Client: My target is the ribonuclease P protein component from Eubacteriales. The site mixes aromatic rings with polar and positively charged groups, so how does a binder cover the greasy parts while satisfying the rest?

The target sequence: MRFTKSLNQNADFHRLYRRGKKDFSKTIAVYFRRNGGRGQRLGITVSAKLGGAVVRNRLKRRIREMYRIREERMVPGYDIVIVARAALIGAPFSRLERDFDRIFIKNGLMTVEKP

The starting minibinder: MSVKEELEKLVKEVKENKKKNGAIYLKRLIEFAMSQEDVDLIELEEGDYLTLYINLFEGDKMHNFPVTIPKKYLKKQ

A model of the two together, with the target as the first chain:
């Protein structure tokens, strides 16, 4: 990540889960909240239903890479947590890409790409 | 009984039985949640406690059922 810091305090995750705005698809759930000028902060987690560490780390890596590619389009001033859902395990990359873009653009978290 | 109603019941049972038989009620809640396609779990630690965020997805709605439990119940087997 060039601009985005990690959310690494449990209090930040609790705040987003309890007080954040949310949207979802079958592959991911996204919690987000304005952060009062602290730039861009991202947390990635996986549903506890997913047991294996290898699978969990793979899913986090896919989401992180999806975000990293789009980082320059992100609207600053948001704390964001993305939760991988079980349906992501078997989903093609294009499905995750579509779901991510729909949620982020719809909620004003990312700009529409323009030539 | 709907999935939402069953989750509400199971969460209430966990909250009411934390001191005695808490591990049994927690196991029932987790097993039910694990069996439901449209239910996700998120675990987050708070010192000696763990908060489970149980999320039920119904159509366009997401229902959250937070439960805070002692971490010792996670080692029931």
């Amino acid at each position: 990540m060039r601009f985005t810091k990690s959310l690494n305090q449990n209090a930040d995750f609790h705040r987003l889960y309890r007080r954040g705005k949310k949207d979802f698809s079958k592959t991911i759930a996204v919690y987000f909240r304005r952060n009062g000028g602290r730039g861009q902060r991202l947390g990635i987690t996986v549903s506890a239903k997913l047991g294996g560490a290898v699978v969990r780390n793979r899913l986090k890596r896919r989401i992180r890479e999806m975000y990293r590619i789009r980082e320059e389009r992100m609207v600053p001033g948001y704390d964001i947590v993305i939760v991988a859902r079980a349906a992501l395990i078997g989903a093609p990359f294009s499905r995750l890409e579509r779901d991510f873009d729909r949620i982020f653009i719809k909620n004003g978290l990312m700009t529409v790409e323009k030539p | 009984m709907s999935v939402k109603e069953e989750l509400e019941k199971l969460v209430k049972e966990v909250k009411e039985n934390k001191k005695k038989n808490g591990a049994i009620y927690l196991k029932r809640l987790i097993e039910f949640a694990m069996s439901q396609e449209d239910v996700d779990l998120i675990e987050l630690e708070e010192g000696d406690y763990l908060t489970l965020y149980i999320n039920l997805f119904e159509g366009d709605k997401m229902h959250n059922f937070p439960v805070t439990i002692p971490k010792k119940y996670l080692k029931k087997q």

Consultant: It starts by laying three strands across the site, with binder L44 and Y53 against the target helix carrying H14 and Y17, and binder F57 and M62 against target F24. All structures and binding effects discussed here come from computation rather than experiment. Each mutant is compared with the parent sequence, meaning the best design so far.

Client: What does E37->Q/E43->F do in the binder?

Consultant: It leaves the rank about the same. Position 37 still grazes target K49, and phenylalanine rests on target A48 just as glutamate does, so the ring finds no new partner. Neither replacement is kept.

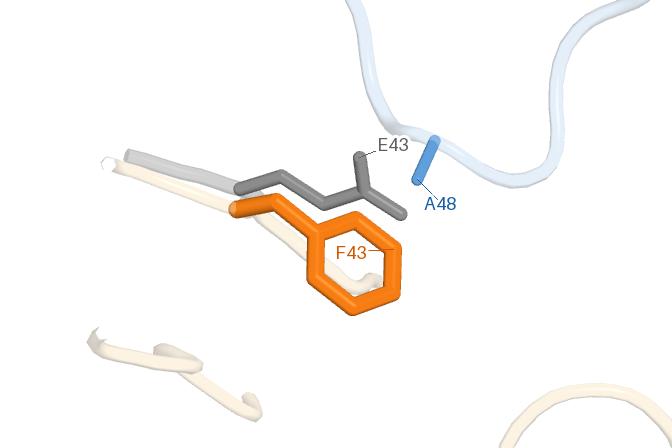
E43->F is shown near target A48, with the old side chain gray, the new one orange and target residues blue. Each close-up shows one of several predicted models, with close polar atoms joined by dashes; the text counts only contacts that most of the models share.

Client: And M34->S/E46->D/N64->M?

Consultant: This mutant ranks higher and becomes the parent sequence. Binder N64 has no stable contact, whereas methionine lies against target Y17 and Y31, plausibly because a flexible nonpolar chain suits those rings. Binder D46 stays against target H14, and S34 largely releases target K49. The first strand also loses contacts with target A48 and gains one with T45, so no single change can take the credit.

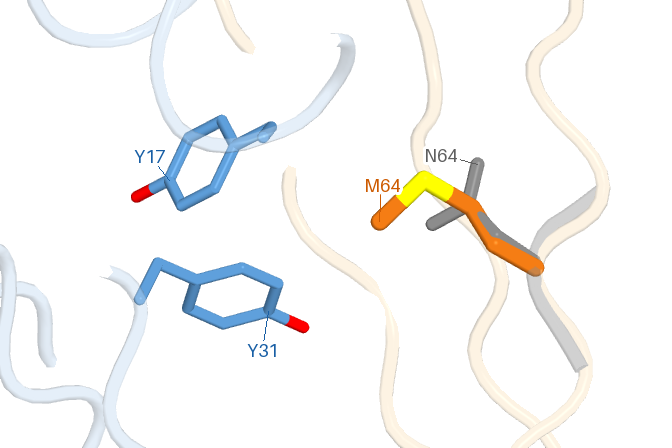
N64->M is shown with target Y17 and Y31.

Client: What about E43->H/E45->I?

Consultant: The pair is predicted to improve binding and joins the parent sequence. Position 43 has no lasting contact before or after. The backbone at 45 keeps its hydrogen bond to target N10 and loses that to H14, while neighbouring binder D46 now bonds to both. The benefit may therefore be indirect, through a better seated aspartate.

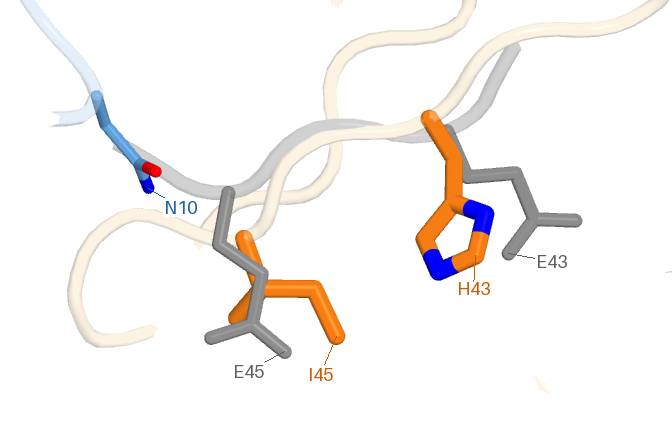
E45->I and E43->H are shown with target N10.

Client: How does I24->E/D38->N fare?

Consultant: It ranks about level, so the parent sequence stays. Binder position 24 engages the target in neither form, and N38 gives up only a glancing contact with target R85.

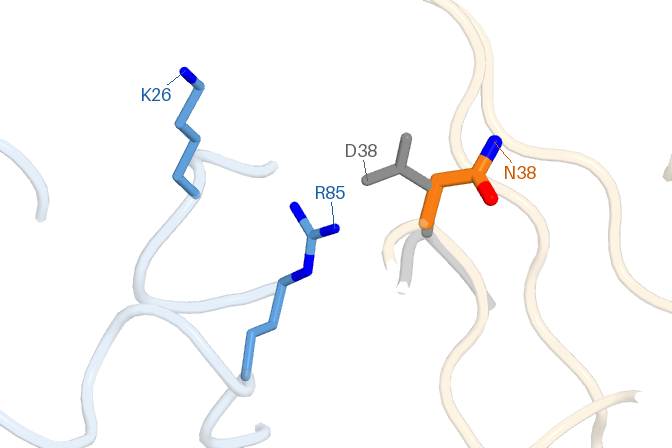
D38->N is shown with target K26 and R85.

Client: And I24->E/T51->S?

Consultant: That ranks far lower. Binder T51 sits against target H14, which serine, lacking the methyl group, hardly reaches. Binder L44 also loses target N10 and F13, despite some new contacts elsewhere. Since I24->E appears harmless in the previous mutant, serine is the likelier cause.

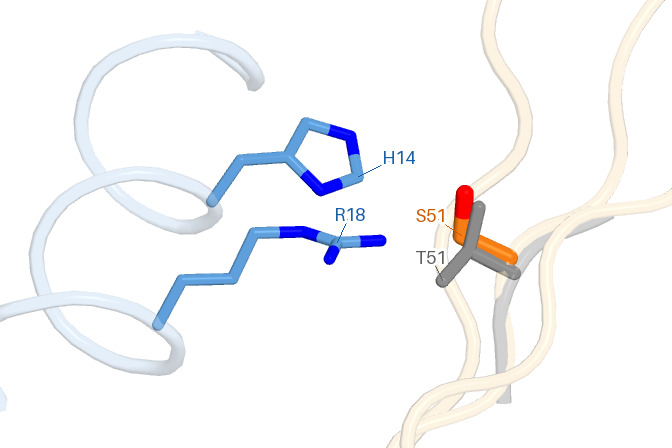
T51->S is shown with target H14 and R18.

Client: What happens with D38->N/T51->S/P70->K?

Consultant: It is predicted to impair binding. Serine again loosens the contact with target H14. Binder N38 loses only a faint touch on target R85, and position 70 makes no regular contact either way, so I suspect the missing methyl.

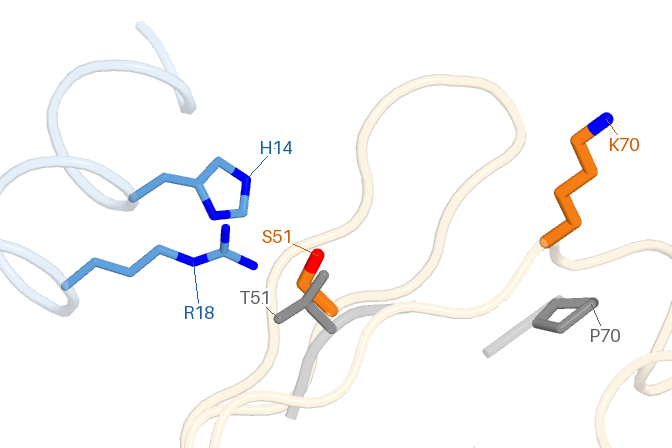
T51->S and P70->K are shown with target H14 and R18.

Client: And Q36->E/T51->S/P70->K?

Consultant: This also ranks lower. Binder position 36 keeps its hydrogen bond to target K49, since that bond uses the backbone. The visible loss is once more between binder position 51 and target H14.

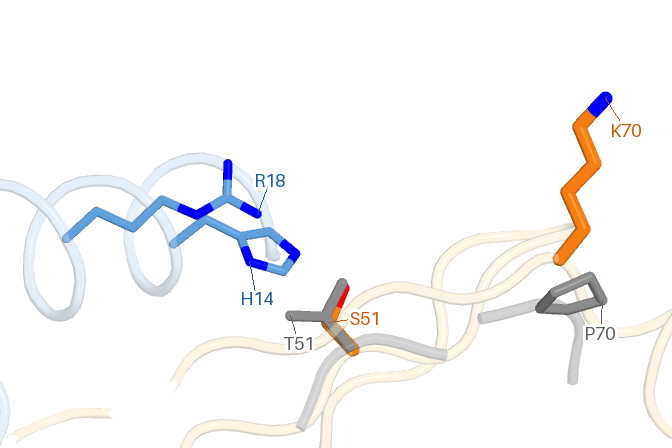
Target H14 and R18 appear with T51->S and P70->K.

Client: What does D60->N/Y73->F do?

Consultant: Predicted binding hardly changes, and the pair is not kept. Both are binder loop positions: 60 skims target F24 with or without its charge, and 73 has no settled partner with or without its hydroxyl.

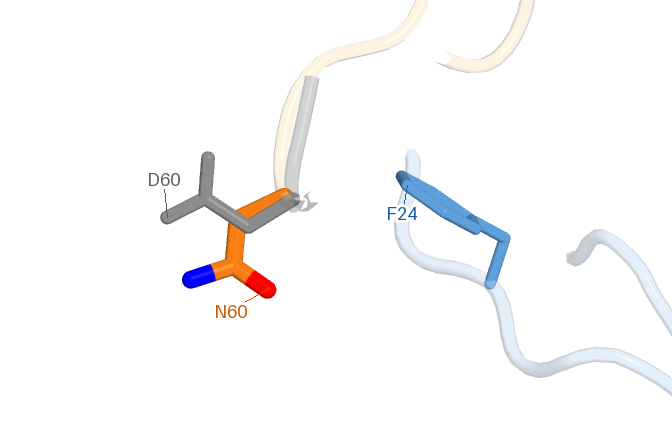
D60->N is shown with target F24.

Client: How about I45->H/D46->L/Y53->N?

Consultant: It ranks far lower. In the parent sequence, D46 hydrogen-bonds to target N10 and H14, while Y53 bonds to target H14 and R18 and lies against Y17. Leucine's side chain cannot hydrogen-bond, and asparagine lacks tyrosine's reach and ring. Those are plausible causes, but the mutant has no reliably modelled placement from which to read new contacts.

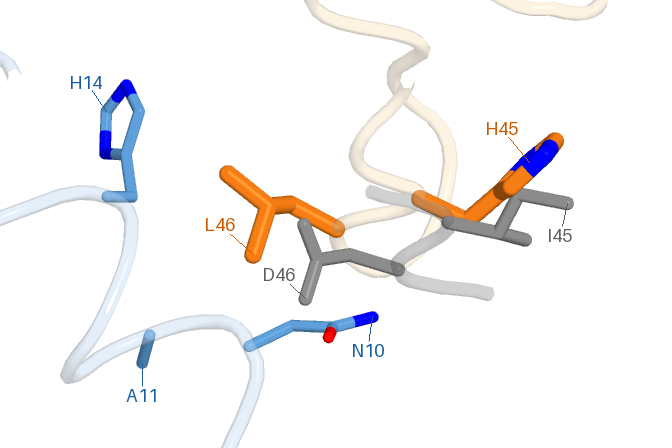
D46->L and I45->H are shown with target N10, A11 and H14.

Client: And I42->S/T51->H/Y53->I?

Consultant: These are predicted to impair binding severely, and the binder's position becomes uncertain. Binder I42 normally covers target Y17, T45 and V83, a patch for which serine is probably too small and polar. The other replacements alter two partners of target H14, so the blame cannot be divided.

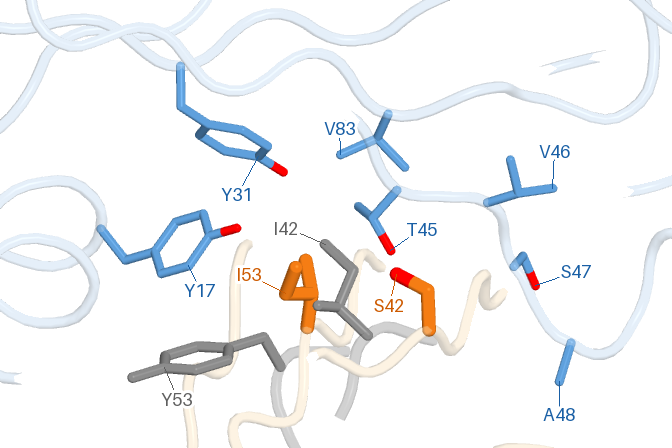
I42->S and Y53->I are shown with target Y17, Y31, T45, V46, S47, A48 and V83.

Client: What of L44->Y/N55->Y/M62->I?

Consultant: It too ranks far lower, with no trustworthy model of the complex. In the parent sequence, L44 nestles among target N10, F13, H14 and Y17, N55 hydrogen-bonds to target Y31, and M62 spans target K22, F24 and Y31. The tyrosines may crowd their sites and isoleucine may fall short, but that is conjecture.

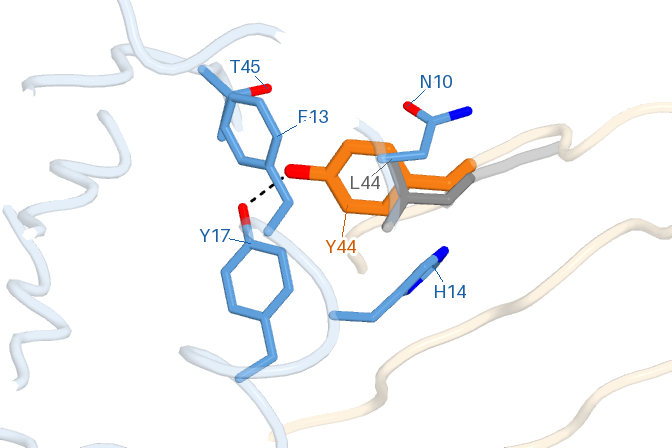
L44->Y is shown with target N10, F13, H14, Y17 and T45.

Client: What comes of D38->N/E58->A?

Consultant: The rank is essentially unchanged, and the parent sequence stands. Binder D38 only brushes target R85 before its replacement, and position 58 has no persistent partner in either form. These acids seem dispensable even against a basic target.

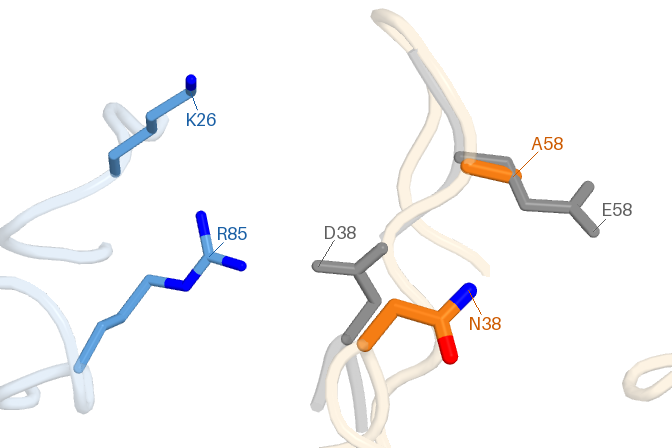
D38->N and E58->A are shown with target K26 and R85.

Client: And D38->A/L44->I/P66->R?

Consultant: This mutant ranks lower. Isoleucine branches closer to the backbone than leucine and loses target F13. Binder R66 brings a positive charge against target R18, which also loses its hydrogen bond from binder Y53. Either replacement could matter, probably more than A38 leaving target R85.

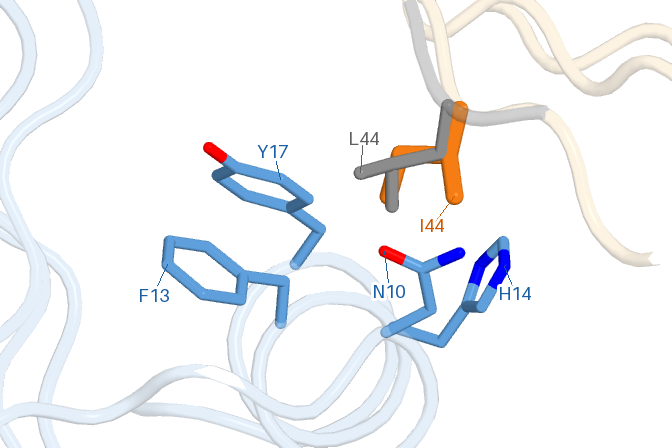
L44->I is shown with target N10, F13, H14 and Y17.

Client: How does Q36->E/E58->A compare?

Consultant: It ranks alongside the parent sequence and is not adopted. The backbone bond from binder position 36 to target K49 survives, the added acid forms no salt bridge, and position 58 remains unengaged.

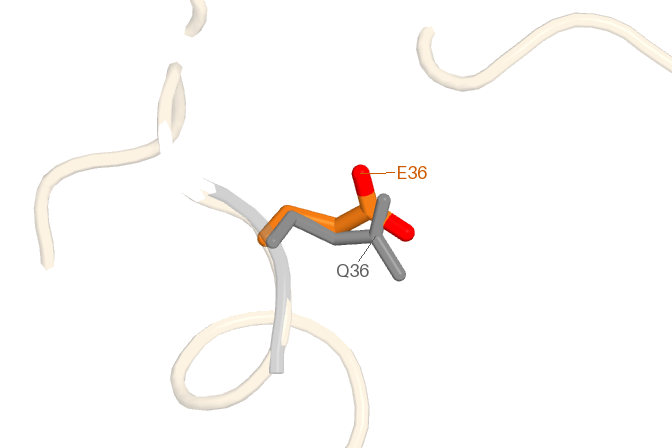
Q36->E is shown with no target residue near enough to draw.

Client: What about S34->M/D46->E/M64->N?

Consultant: Restoring these starting residues is predicted to impair binding greatly. Binder M34 regains target K49, but N64 no longer covers target Y17 and Y31. Binder E46 trades hydrogen bonds with target N10 and H14 for one to the backbone of A11. The recovered contact apparently cannot offset the losses.

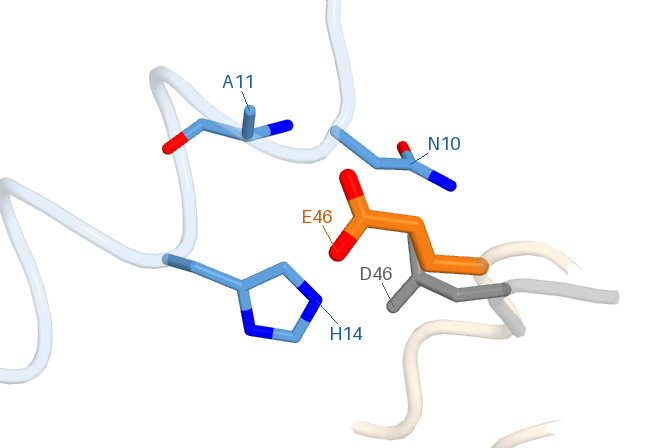
D46->E is shown with target N10, A11 and H14.

Client: And T51->S/P66->T?

Consultant: It ranks far lower. Serine only grazes target H14 and R18, and threonine loses proline's light touch on R18. Binder D46 also loses its bond to target H14, and F57 leaves target A29. Every mutant containing T51->S drops, which implicates it, although it never appears alone.

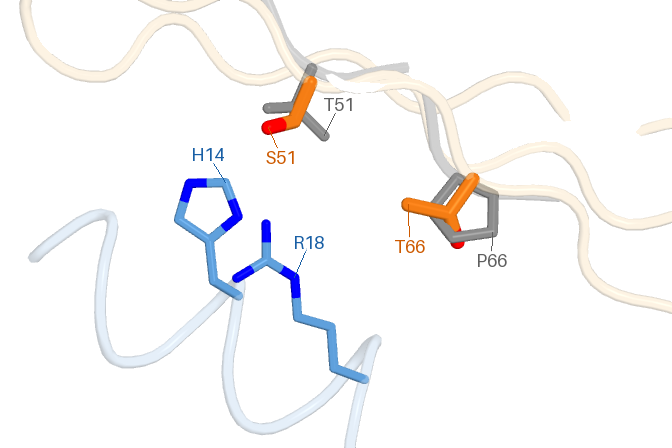
T51->S and P66->T are shown with target H14 and R18.

Client: What does D38->N/D46->E/K61->E give?

Consultant: A much lower rank. Binder E46 still bonds to target H14 but no longer to N10, suggesting that its extra methylene misplaces the carboxylate. Binder N38 drifts from target R85, and position 61 still skims target F24. Such modest changes do not fully explain the drop, and the charge reversal may contribute.

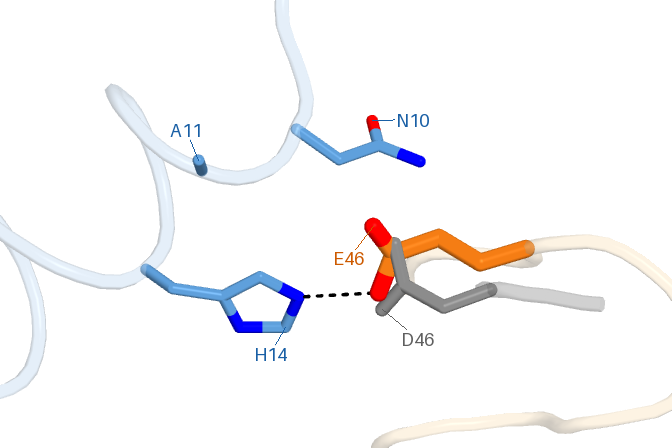
Target N10, A11 and H14 appear with D46->E.

Client: How about A33->L/F57->M/M62->L?

Consultant: Together they are predicted to impair binding sharply. Binder position 33 loses its backbone hydrogen bond to target K49, 57 loses target A29, and 62 loses target Y31. All three stay hydrophobic, so shape and reach probably matter as well as greasiness.

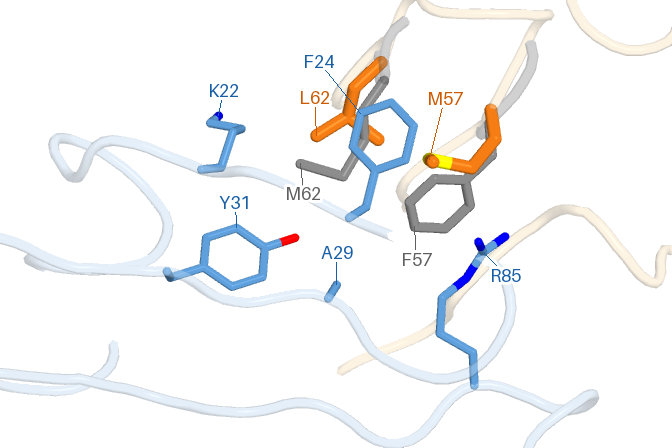
M62->L and F57->M are shown with target K22, F24, A29, Y31 and R85.

Client: And D46->E/M64->P?

Consultant: That mutant ranks far lower. Binder E46 rests on target A11 and H14 without aspartate's hydrogen bonds. Proline loses methionine's hold on target Y17 and Y31 and, lacking a backbone NH, may also disturb the strand.

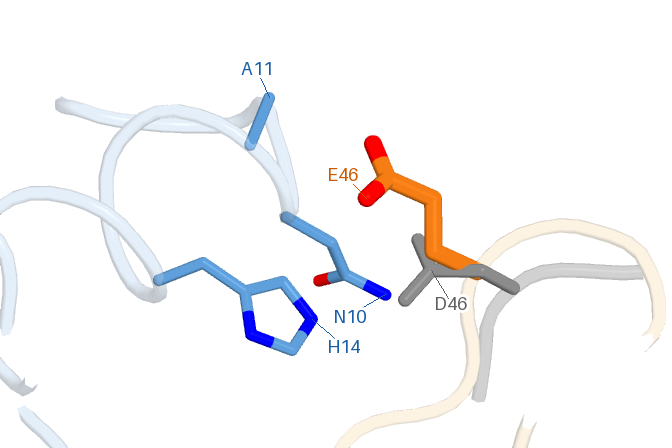
D46->E is shown beside target N10, A11 and H14.

Client: Which design is best overall?

Consultant: The one carrying M34->S/E43->H/E45->I/E46->D/N64->M. It ranks far higher than the start, and its interface is predicted with confidence.

Its sequence: MSVKEELEKLVKEVKENKKKNGAIYLKRLIEFASSQEDVDLIHLIDGDYLTLYINLFEGDKMHMFPVTIPKKYLKKQ

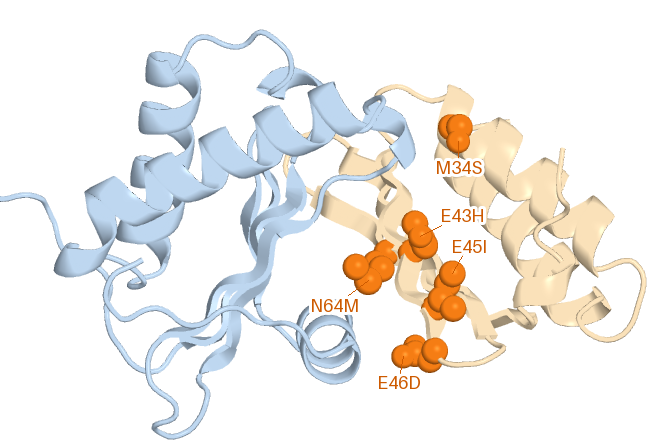
The whole final complex is shown with the target pale blue, the binder pale orange and side chains that differ from the start as orange spheres.

Client: So what does this target want from a binder?

Consultant: The predictions favor closely fitted nonpolar side chains bordered by hydrogen bonds. Along the target helix from N10 to R18, that means binder leucine at 44, a short aspartate at 46, threonine at 51 and tyrosine at 53, with isoleucine at 42 bridging to target T45 and V83. Over target Y17, F24 and Y31, they favor binder phenylalanine at 57 and flexible methionines at 62 and 64. Binder N55 bonds to target Y31, binder D40 pairs with target R85, and the binder backbone at 33, 36 and 39 holds target K49.

Binder positions 36, 38, 58, 60 and 73 seem tolerant. The predictions argue against serine at 51, glutamate at 46, a positive charge beside target R18, and reshaping the hydrophobic contacts, even conservatively. Because the replacements come in groups, each single-position preference remains an inference.